Substitutions in a nanobody designed against MazF

The target is MazF (transcriptional modulator of MazE/toxin) from Euryarchaeota.

Target sequence: MTRGDIWLVDLTDAKGHEQRGTRPAIVVGGANGLTLVVPLTSTMSSARFSHTCIISPTRHNGLDVDSVALVFQIVALDRARFRHRIGAVGEPHRLAIVALIRDLLGLD

Starting nanobody, numbered sequentially along the chain: EVQLVESGGGLVQPGGSLRLSCAASGFTFSKYVMSWVRQAPGKGLEWIGRIYRGGITQYNPSLKSLVTISRDNSKNTLYLQMNSLRAEDTATYYCAREELILGGIILLEAKQKIYWGQGTTVTVSS

The two are predicted to dock like this:
């Protein structure tokens, strides 16, 4: 798994606002056998919240519909939750997501 | 106390341009995500866009080509540049400080706390 890859991940036992079910997620890091991801939702009204990013389908990202990257729901997942890779985000979206993560963590 | 005071509104002809300003006080401006929202007469609130602490902007897709949001942290001022104005852009324009308040562990209990300015009115008319 490489940073910027989009995988289908299993969030079946998520609780509350955590995204549930199998859904796309963007790989953004990892350590110690865990992979840090930003989940995607097709619920476009989510884009009104801060620390989100709209990701439209491209030739290379494997998405079928416009999606919202929920940067504020960044989460570390065990490898067992990763089903298969569907594509990767392009550099502009990858850089935008990194910048939103930095803002979320107060690094700017 | 948090205060947001918008200025720069007024009458402008169709096709014209206008820059709105929002003077912020009562908080550390540079530490907050800021946004612009508008309300046309008789309509609901319409989100225009936001600017993050590091300067990244996001815009309502329907307005993206018409507006530019900027901030000057040294002057505690938020700006909205509007170009190619149309009659449908007639509205009261509000500066807002966005704050995501997380309840519990996750966003499900989260509330978006918004501190509003008083608004400045823009009229686009021949």
């Amino acid at each position: 798994m490489t940073r910027g890859d989009i995988w289908l991940v299993d969030l079946t036992d998520a609780k509350g606002h955590e995204q549930r079910g199998t859904r796309p997620a963007i790989v953004v890091g990892g350590a110690n056998g865990l992979t840090l991801v930003v989940p995607l939702t097709s619920t476009m009204s989510s884009a009104r919240f801060s620390h989100t990013c709209i990701i439209s389908p491209t030739r290379h990202n494997g998405l079928d519909v416009d999606s919202v990257a929920l940067v504020f729901q960044i989460v570390a997942l065990d490898r067992a939750r990763f089903r298969h890779r569907i594509g990767a985000v392009g550099e502009p979206h990858r850089l935008a997501i990194v910048a939103l993560i930095r803002d979320l963590l107060g690094l700017d | 106390e948090v205060q947001l005071v918008e200025s720069g509104g007024g009458l402008v002809q169709p096709g014209g341009s206008l820059r709105l300003s929002c003077a912020a006080s009562g908080f550390t401006f540079s530490k907050y995500v800021m946004s612009w929202v508008r309300q046309a007469p008789g309509k609901g609130l319409e989100w225009i866009g936001r600017i993050y602490r590091g300067g990244i902007t996001q815009y309502n897709p329907s307005l993206k080509s018409l507006v530019t949001i900027s901030r000057d942290n040294s002057k505690n001022t938020l700006y909205l540049q509007m170009n190619s104005l149309r009659a449908e852009d007639t509205a009261t324009y509000y500066c807002a400080r966005e704050e995501l308040i997380l309840g519990g562990i996750i966003l499900l209990e989260a509330k978006q706390k918004i501190y509003w300015g008083q608004g400045t009115t823009v009229t686009v008319s021949s």

All structures here are computed models of target and binder together, and every binding outcome is a prediction, not a measurement.

Q: Should I worry that p.Arg53Glu, in the binder's CDR2, might damage binding?

A: Yes, binding is predicted to worsen. The substitution turns a positive side chain into a negative one, but neither design can be placed reliably on the target, so no particular contact explains the loss. The starting design remains the running best.

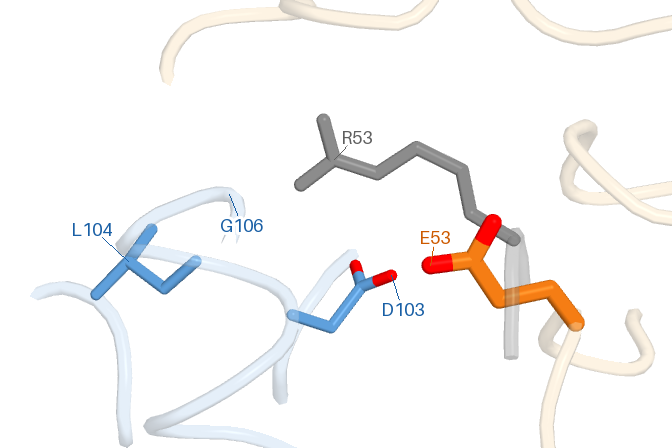
Binder p.Arg53Glu, with the old side chain in gray, the new one in orange, and target Asp103, Leu104 and Gly106 in blue. The close-ups each come from a single predicted structure, whose polar contacts are dashed; the text counts only contacts that most of the models share.

Q: With p.Tyr52Val/p.Leu108Thr, would the binder hold the target more firmly?

A: No, less firmly, according to the prediction. CDR2 loses an aromatic ring, and a CDR3 leucine becomes smaller and more polar. With no dependable binding arrangement before or after, the two effects cannot be traced or separated. Neither substitution is kept.

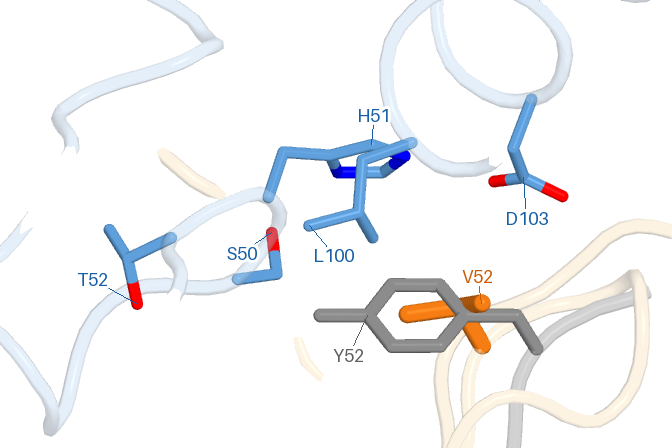
Binder p.Tyr52Val with target Ser50, His51, Thr52, Leu100 and Asp103.

Q: Does p.Arg50Met/p.Ile106His give better affinity than the running best has?

A: No, predicted affinity is poorer. This mutant removes a positive charge from CDR2 and puts a polar ring in place of a hydrophobic CDR3 side chain. Its placement on the target is still uncertain, leaving the cause open, and the pair is dropped.

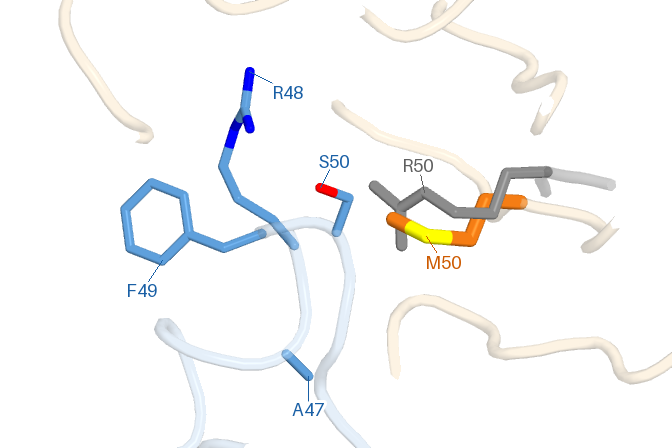
Binder p.Arg50Met with target Ala47, Arg48, Phe49 and Ser50.

Q: Is p.Gly54Arg a threat to binding?

A: No, it seems to leave predicted binding alone. A long, charged side chain appears in CDR2 where there was none, yet the binder still finds no convincing seat on the target. The running best keeps Gly54.

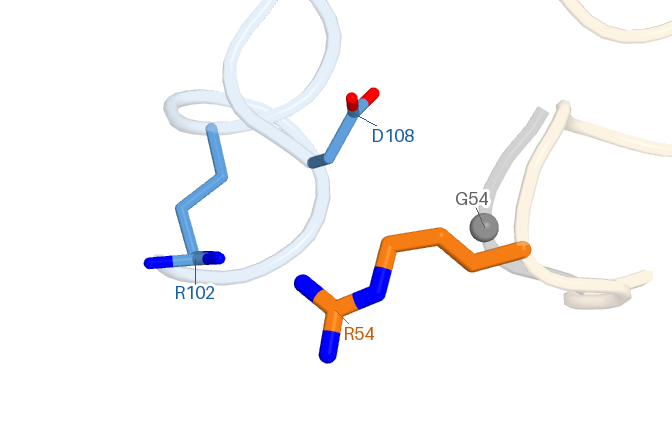
Binder p.Gly54Arg with target Arg102 and Asp108.

Q: Would p.Ile56Phe tighten the binder's hold?

A: Yes, the predicted hold is firmer. The binder now has a credible position, with its CDR2 Phe56 resting against target Ala96, Ala99 and Leu100. These helix residues form a hydrophobic patch, and the small alanines probably leave room for a broad ring to lie close. This mutant becomes the running best.

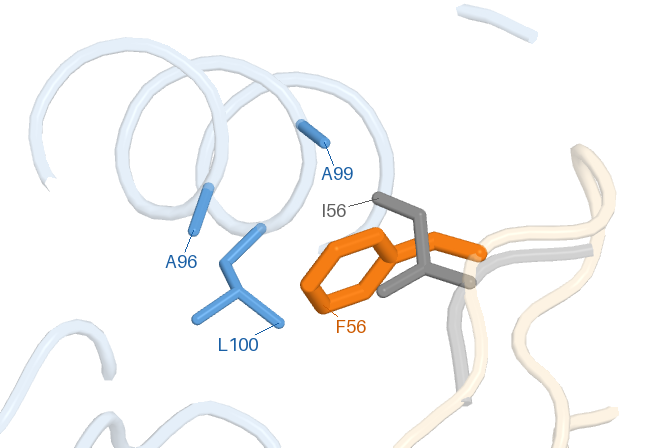
Binder p.Ile56Phe with target Ala96, Ala99 and Leu100.

Q: Does p.Gly103Arg/p.Ile106Asn improve on the affinity of the running best?

A: Yes, modelled affinity is better. Neither CDR3 position makes a lasting contact with the target before or after, so the contacts do not explain the gain. The more polar loop may suit solvent or take a different shape, but neither substitution can be credited alone. Both are carried forward.

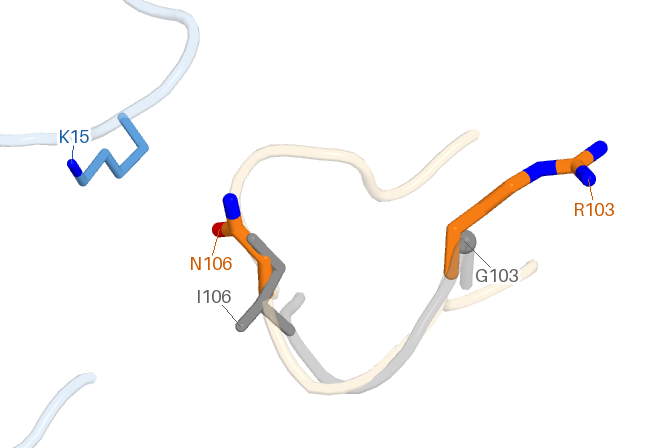
Binder p.Gly103Arg/p.Ile106Asn with target Lys15.

Q: Is there reason to fear that p.Gly54Ser spoils binding?

A: Yes, binding is expected to weaken. Binder Gly54 only grazes target Asp103 and Asp108, and serine grazes just Asp103, with no hydrogen bond gained from its hydroxyl. Such faint contacts say little about the cause, especially as arginine was neutral here in the poorly placed starting design. Gly54 stays.

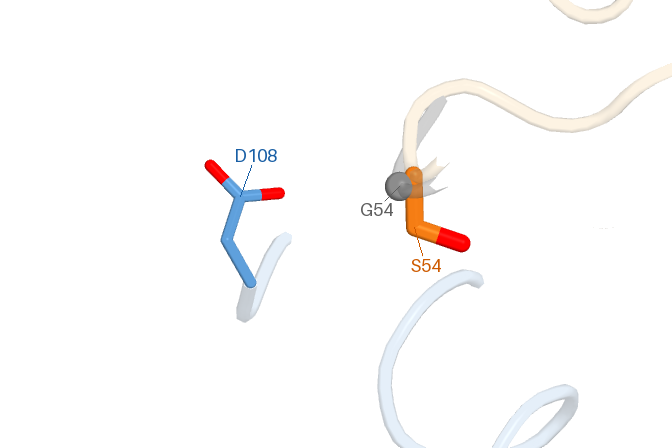
Binder p.Gly54Ser with target Asp108.

Q: If the binder carried p.Phe56Ile, would it grip more firmly?

A: No, the computed grip is far weaker. Binder Phe56 covers target Ala96, Ala99 and Leu100, whereas isoleucine reaches only Ala99. Hydrogen bonds appear elsewhere, from binder Arg50 to the target Phe49 backbone and from binder Gln58 to target Thr52 and the Ala47 backbone. They apparently cannot make up for the lost hydrophobic coverage, and Phe56 is retained.

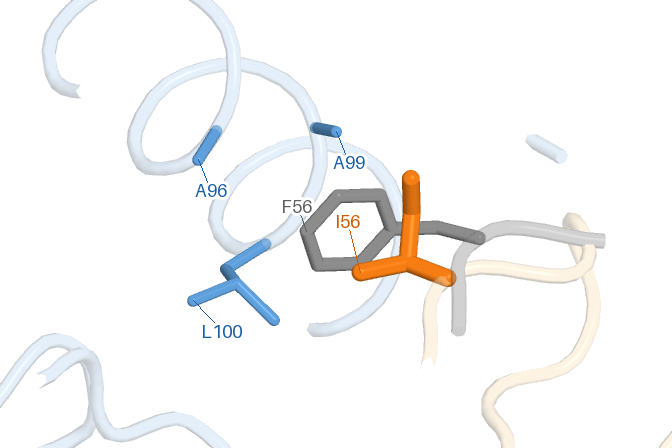
Binder p.Phe56Ile with target Ala96, Ala99 and Leu100.

Q: Is affinity higher with p.Gln58Val than in the running best?

A: No, predicted affinity is much poorer. Binder Gln58, in CDR2, hydrogen-bonds to the backbone of target Thr52, while the valine mutant has no reliable placement at all. Valine is short and branches next to the main chain, so it may lack the reach or shape this position needs. Gln58 stays.

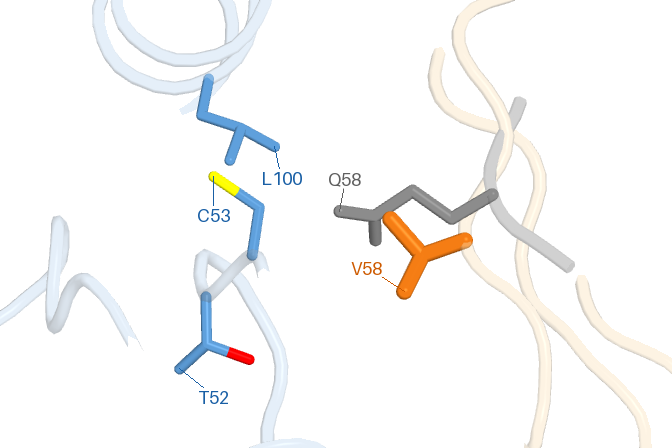
Binder p.Gln58Val with target Thr52, Cys53 and Leu100.

Q: Should I be concerned about p.Leu100Gln in the binder's CDR3?

A: Yes, binding is predicted to suffer. Binder Leu100 lies against target Phe72, but glutamine keeps no consistent contact with the target. A polar amide is probably a poorer partner for that aromatic ring than leucine's hydrocarbon side chain. The running best is unchanged.

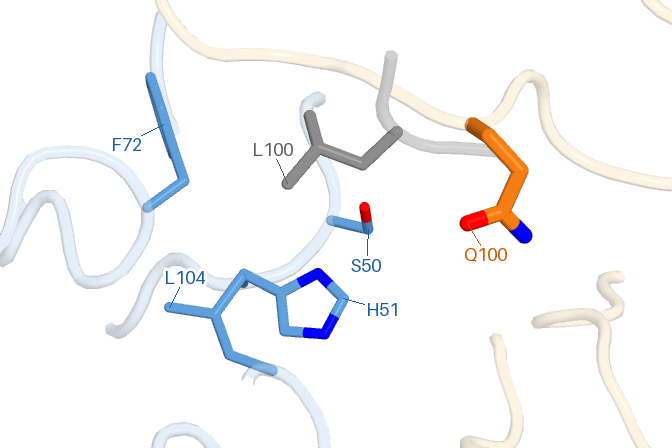
Binder p.Leu100Gln with target Ser50, His51, Phe72 and Leu104.

Q: Would the binder cling more tightly with p.Tyr52Glu/p.Gly104Ser?

A: No, far less tightly in the model. Binder Tyr52 nestles among target Ser50, His51, Leu100 and Asp103 and hydrogen-bonds to the His51 backbone, while binder Gly104 has no stable contact. The mutant loses its defined position. Replacing the ring with a negative charge beside target Asp103 is the likelier cause, though the serine may contribute. Both are discarded.

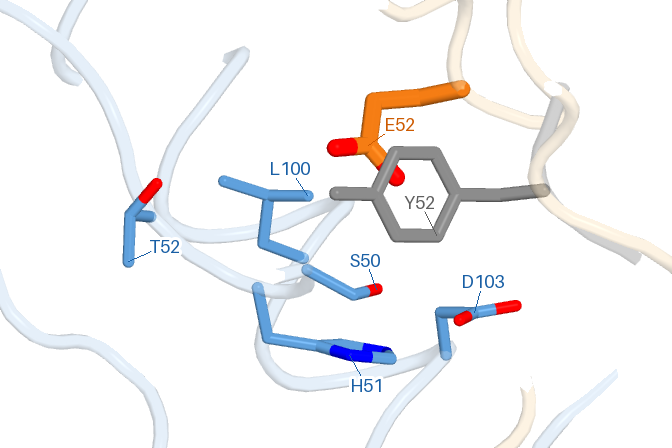
Binder p.Tyr52Glu with target Ser50, His51, Thr52, Leu100 and Asp103.

Q: Does p.Phe56Ile/p.Leu107Val beat the running best on affinity?

A: No, computed affinity is far lower. Binder Leu107 skims target Phe72 and Gln73, and valine settles more fully against Phe72. Binder Ile56, however, again keeps target Ala99 while giving up Ala96 and Leu100. Because p.Phe56Ile alone produces a large predicted loss, it could account for this one, leaving the valine's effect unclear. Neither is adopted.

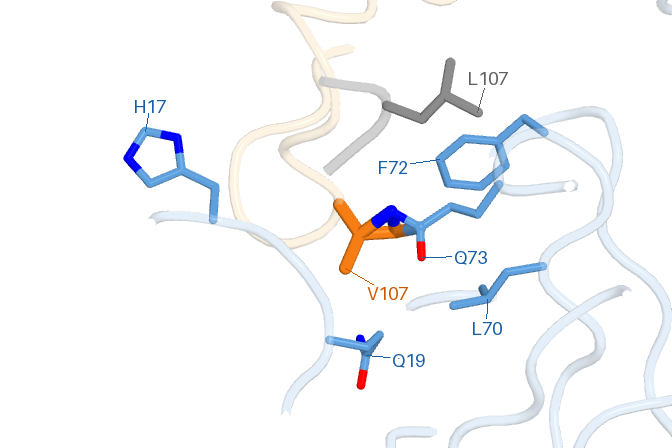
Binder p.Leu107Val, with the old binder laid onto the new pose, beside target His17, Gln19, Leu70, Phe72 and Gln73.

Q: Should I worry that p.Leu107Gly might damage binding?

A: No, it is predicted to enhance binding greatly. Binder residue 107 only brushes target Phe72 and Gln73, whether it is leucine or glycine, so its own contacts do not explain the gain. Less bulk or more backbone freedom may let CDR3 settle better. In keeping with that, binder Leu100 meets target Phe49 and His51 as well as Phe72 in this mutant, which becomes the running best.

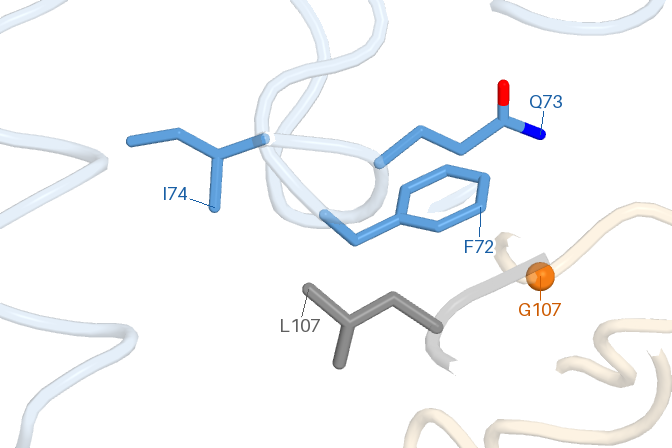
Binder p.Leu107Gly with target Phe72, Gln73 and Ile74.

Q: With p.Arg53Lys/p.Leu100Tyr, would the target be held more firmly?

A: No, the predicted hold is much weaker. Binder Arg53 lies against target Asp103, forming a salt bridge and hydrogen bonds, and binder Leu100 fits against target Phe49, His51 and Phe72. The mutant cannot be positioned with confidence. Lysine keeps the charge but lacks arginine's hydrogen-bonding geometry, and tyrosine may crowd the aromatic patch. Either could be responsible, and both are dropped.

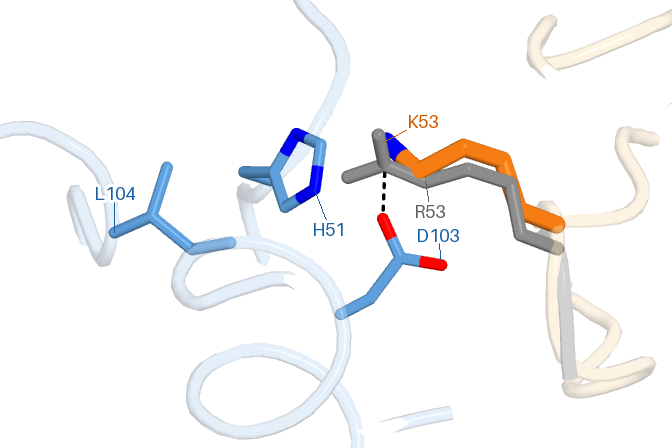
Binder p.Arg53Lys with target His51, Asp103 and Leu104.

Q: Does p.Ile105Asn give better affinity than the running best has?

A: No, expected affinity is far poorer. Neither side chain at this CDR3 position touches the target consistently, so the interface offers no direct explanation. Isoleucine may support the loop's shape through hydrophobic packing within the binder. Ile105 stays.

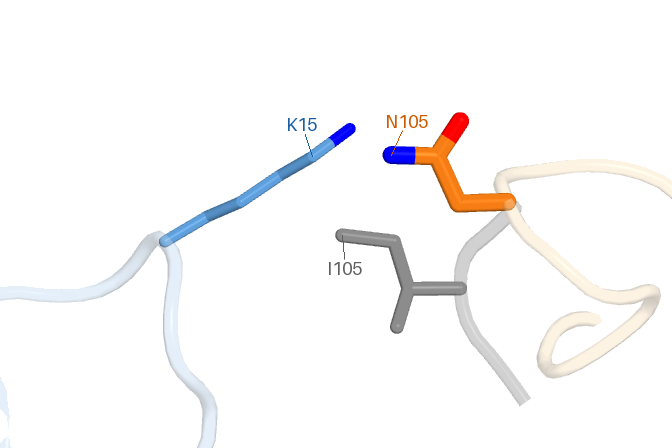
Binder p.Ile105Asn, with the old binder laid onto the new pose, beside target Lys15.

Q: Does p.Arg50Phe put binding at risk?

A: No, modelled binding is about the same. Binder Arg50 hydrogen-bonds to the target Arg48 backbone and leans on Ser50, whereas phenylalanine lies against target Phe49 and Ser50. Elsewhere, binder Gln58 and Pro61 gain contact with target Leu100 and Ile54 respectively, and binder Gln112 loses its packing against target Ser50. The gains and losses appear to cancel, and Arg50 is kept.

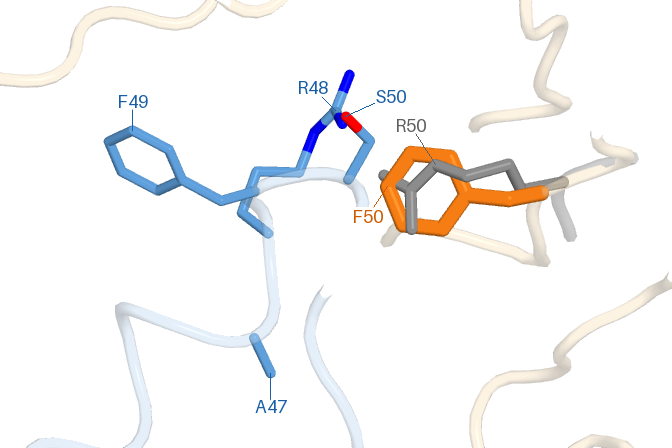
Binder p.Arg50Phe with target Ala47, Arg48, Phe49 and Ser50.

Q: Would p.Arg53Leu give the binder a firmer grip?

A: No, the grip is predicted to be far looser. Leucine still touches target Asp103 and hydrogen-bonds to it through the binder backbone, but the salt bridge and the bond to the Asp103 backbone vanish. Binder Gln112 also loses a hydrogen bond to target Ser50, while binder Leu108 gains contact with target Glu18. Packing alone seems unable to replace arginine's polar interactions, so Arg53 remains.

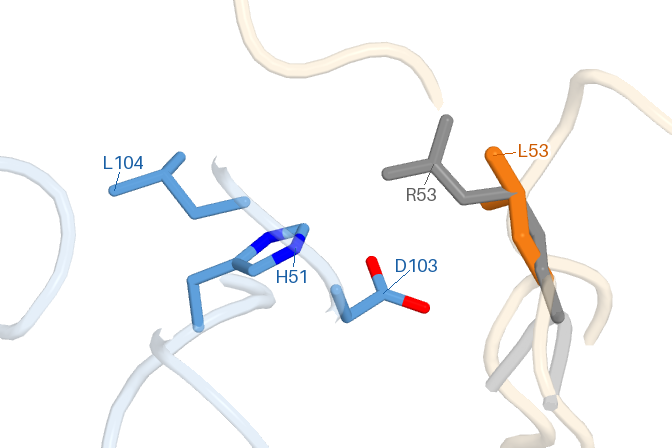
Binder p.Arg53Leu with target His51, Asp103 and Leu104.

Q: Does p.Arg53Glu raise affinity when made in the present running best?

A: No, predicted affinity falls sharply. The binder backbone keeps its hydrogen bond to target Asp103, but arginine's side-chain interactions are gone, and a negative charge now sits near target Asp103 and Asp108. Repulsion probably adds to the cost of losing the salt bridge. The substitution is rejected.

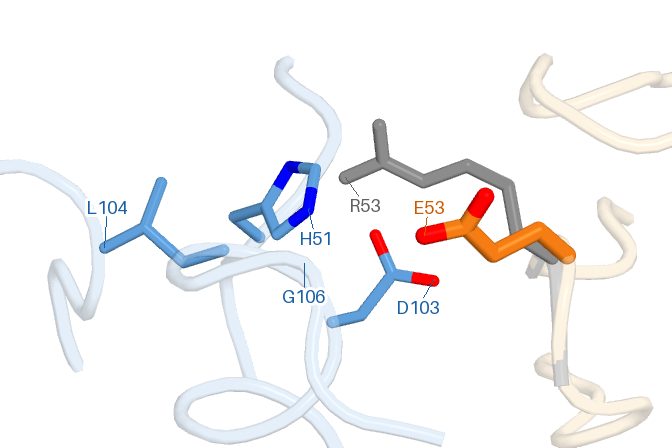
Binder p.Arg53Glu with target His51, Asp103, Leu104 and Gly106.

Q: Should I be uneasy about what p.Gln58Leu does to binding?

A: No, computed binding is about equal. Binder residue 58 trades its hydrogen bond to the target Thr52 backbone for packing against Cys53. Binder Tyr52 shifts its hydrogen bond from the backbone of target His51 to that of Ser50, and binder Phe56 loses touch with target Leu100. Since leucine is tolerated and valine is not, reach or shape probably matters more here than the hydrogen bond. The running best keeps Gln58.

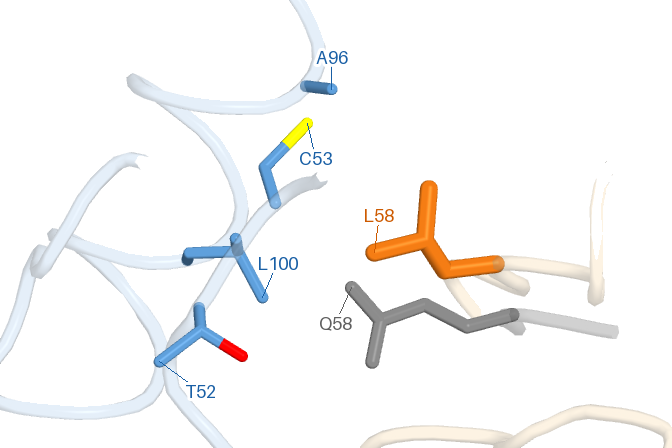
Binder p.Gln58Leu with target Thr52, Cys53, Ala96 and Leu100.

The best design overall carries p.Ile56Phe/p.Gly103Arg/p.Ile106Asn/p.Leu107Gly. It is predicted to bind far better than the starting nanobody, and its interface is modelled with confidence.

Final sequence: EVQLVESGGGLVQPGGSLRLSCAASGFTFSKYVMSWVRQAPGKGLEWIGRIYRGGFTQYNPSLKSLVTISRDNSKNTLYLQMNSLRAEDTATYYCAREELILRGINGLEAKQKIYWGQGTTVTVSS

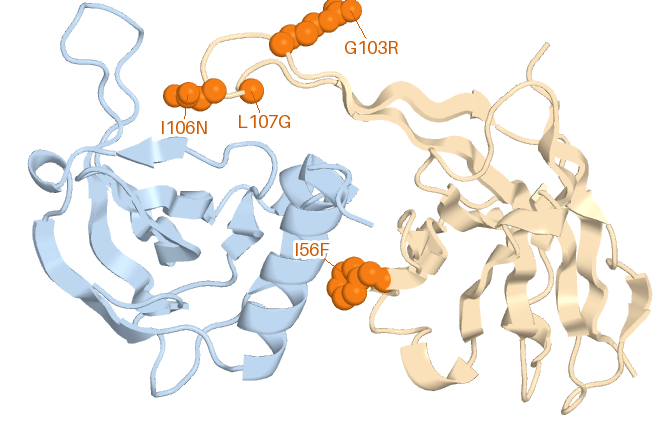
The whole final complex, with the target in pale blue, the binder in pale orange, and side chains that differ from the start as orange spheres.

Against MazF, the predictions favor a CDR2 that combines aromatic packing with a well-placed positive charge. Binder Phe56 covers the helical patch of target Ala96, Ala99 and Leu100, binder Arg53 pairs with target Asp103, and binder Tyr52 spans the gap between that helix and target Ser50 and His51. There is more latitude at binder position 50, which accepts arginine or phenylalanine, and at 58, which accepts glutamine or leucine.

In CDR3, the predictions favor a hydrophobic leucine at binder position 100, facing target Phe49, His51 and Phe72. Binder Leu102 and Ala110 also meet target Phe72, and binder Gln112 hydrogen-bonds to target Ser50, though no mutant tests these positions. Residues with little or no target contact matter too: the models prefer binder Gly107, Ile105, and Arg103 together with Asn106, perhaps for their effect on loop shape.

The changes to avoid in the binder, on these predictions, are leucine or glutamate at 53, isoleucine at 56, valine at 58, serine at 54, and a polar amide at 100 or 105. Removing the ring of Tyr52 also looks costly, although that evidence comes only from paired substitutions.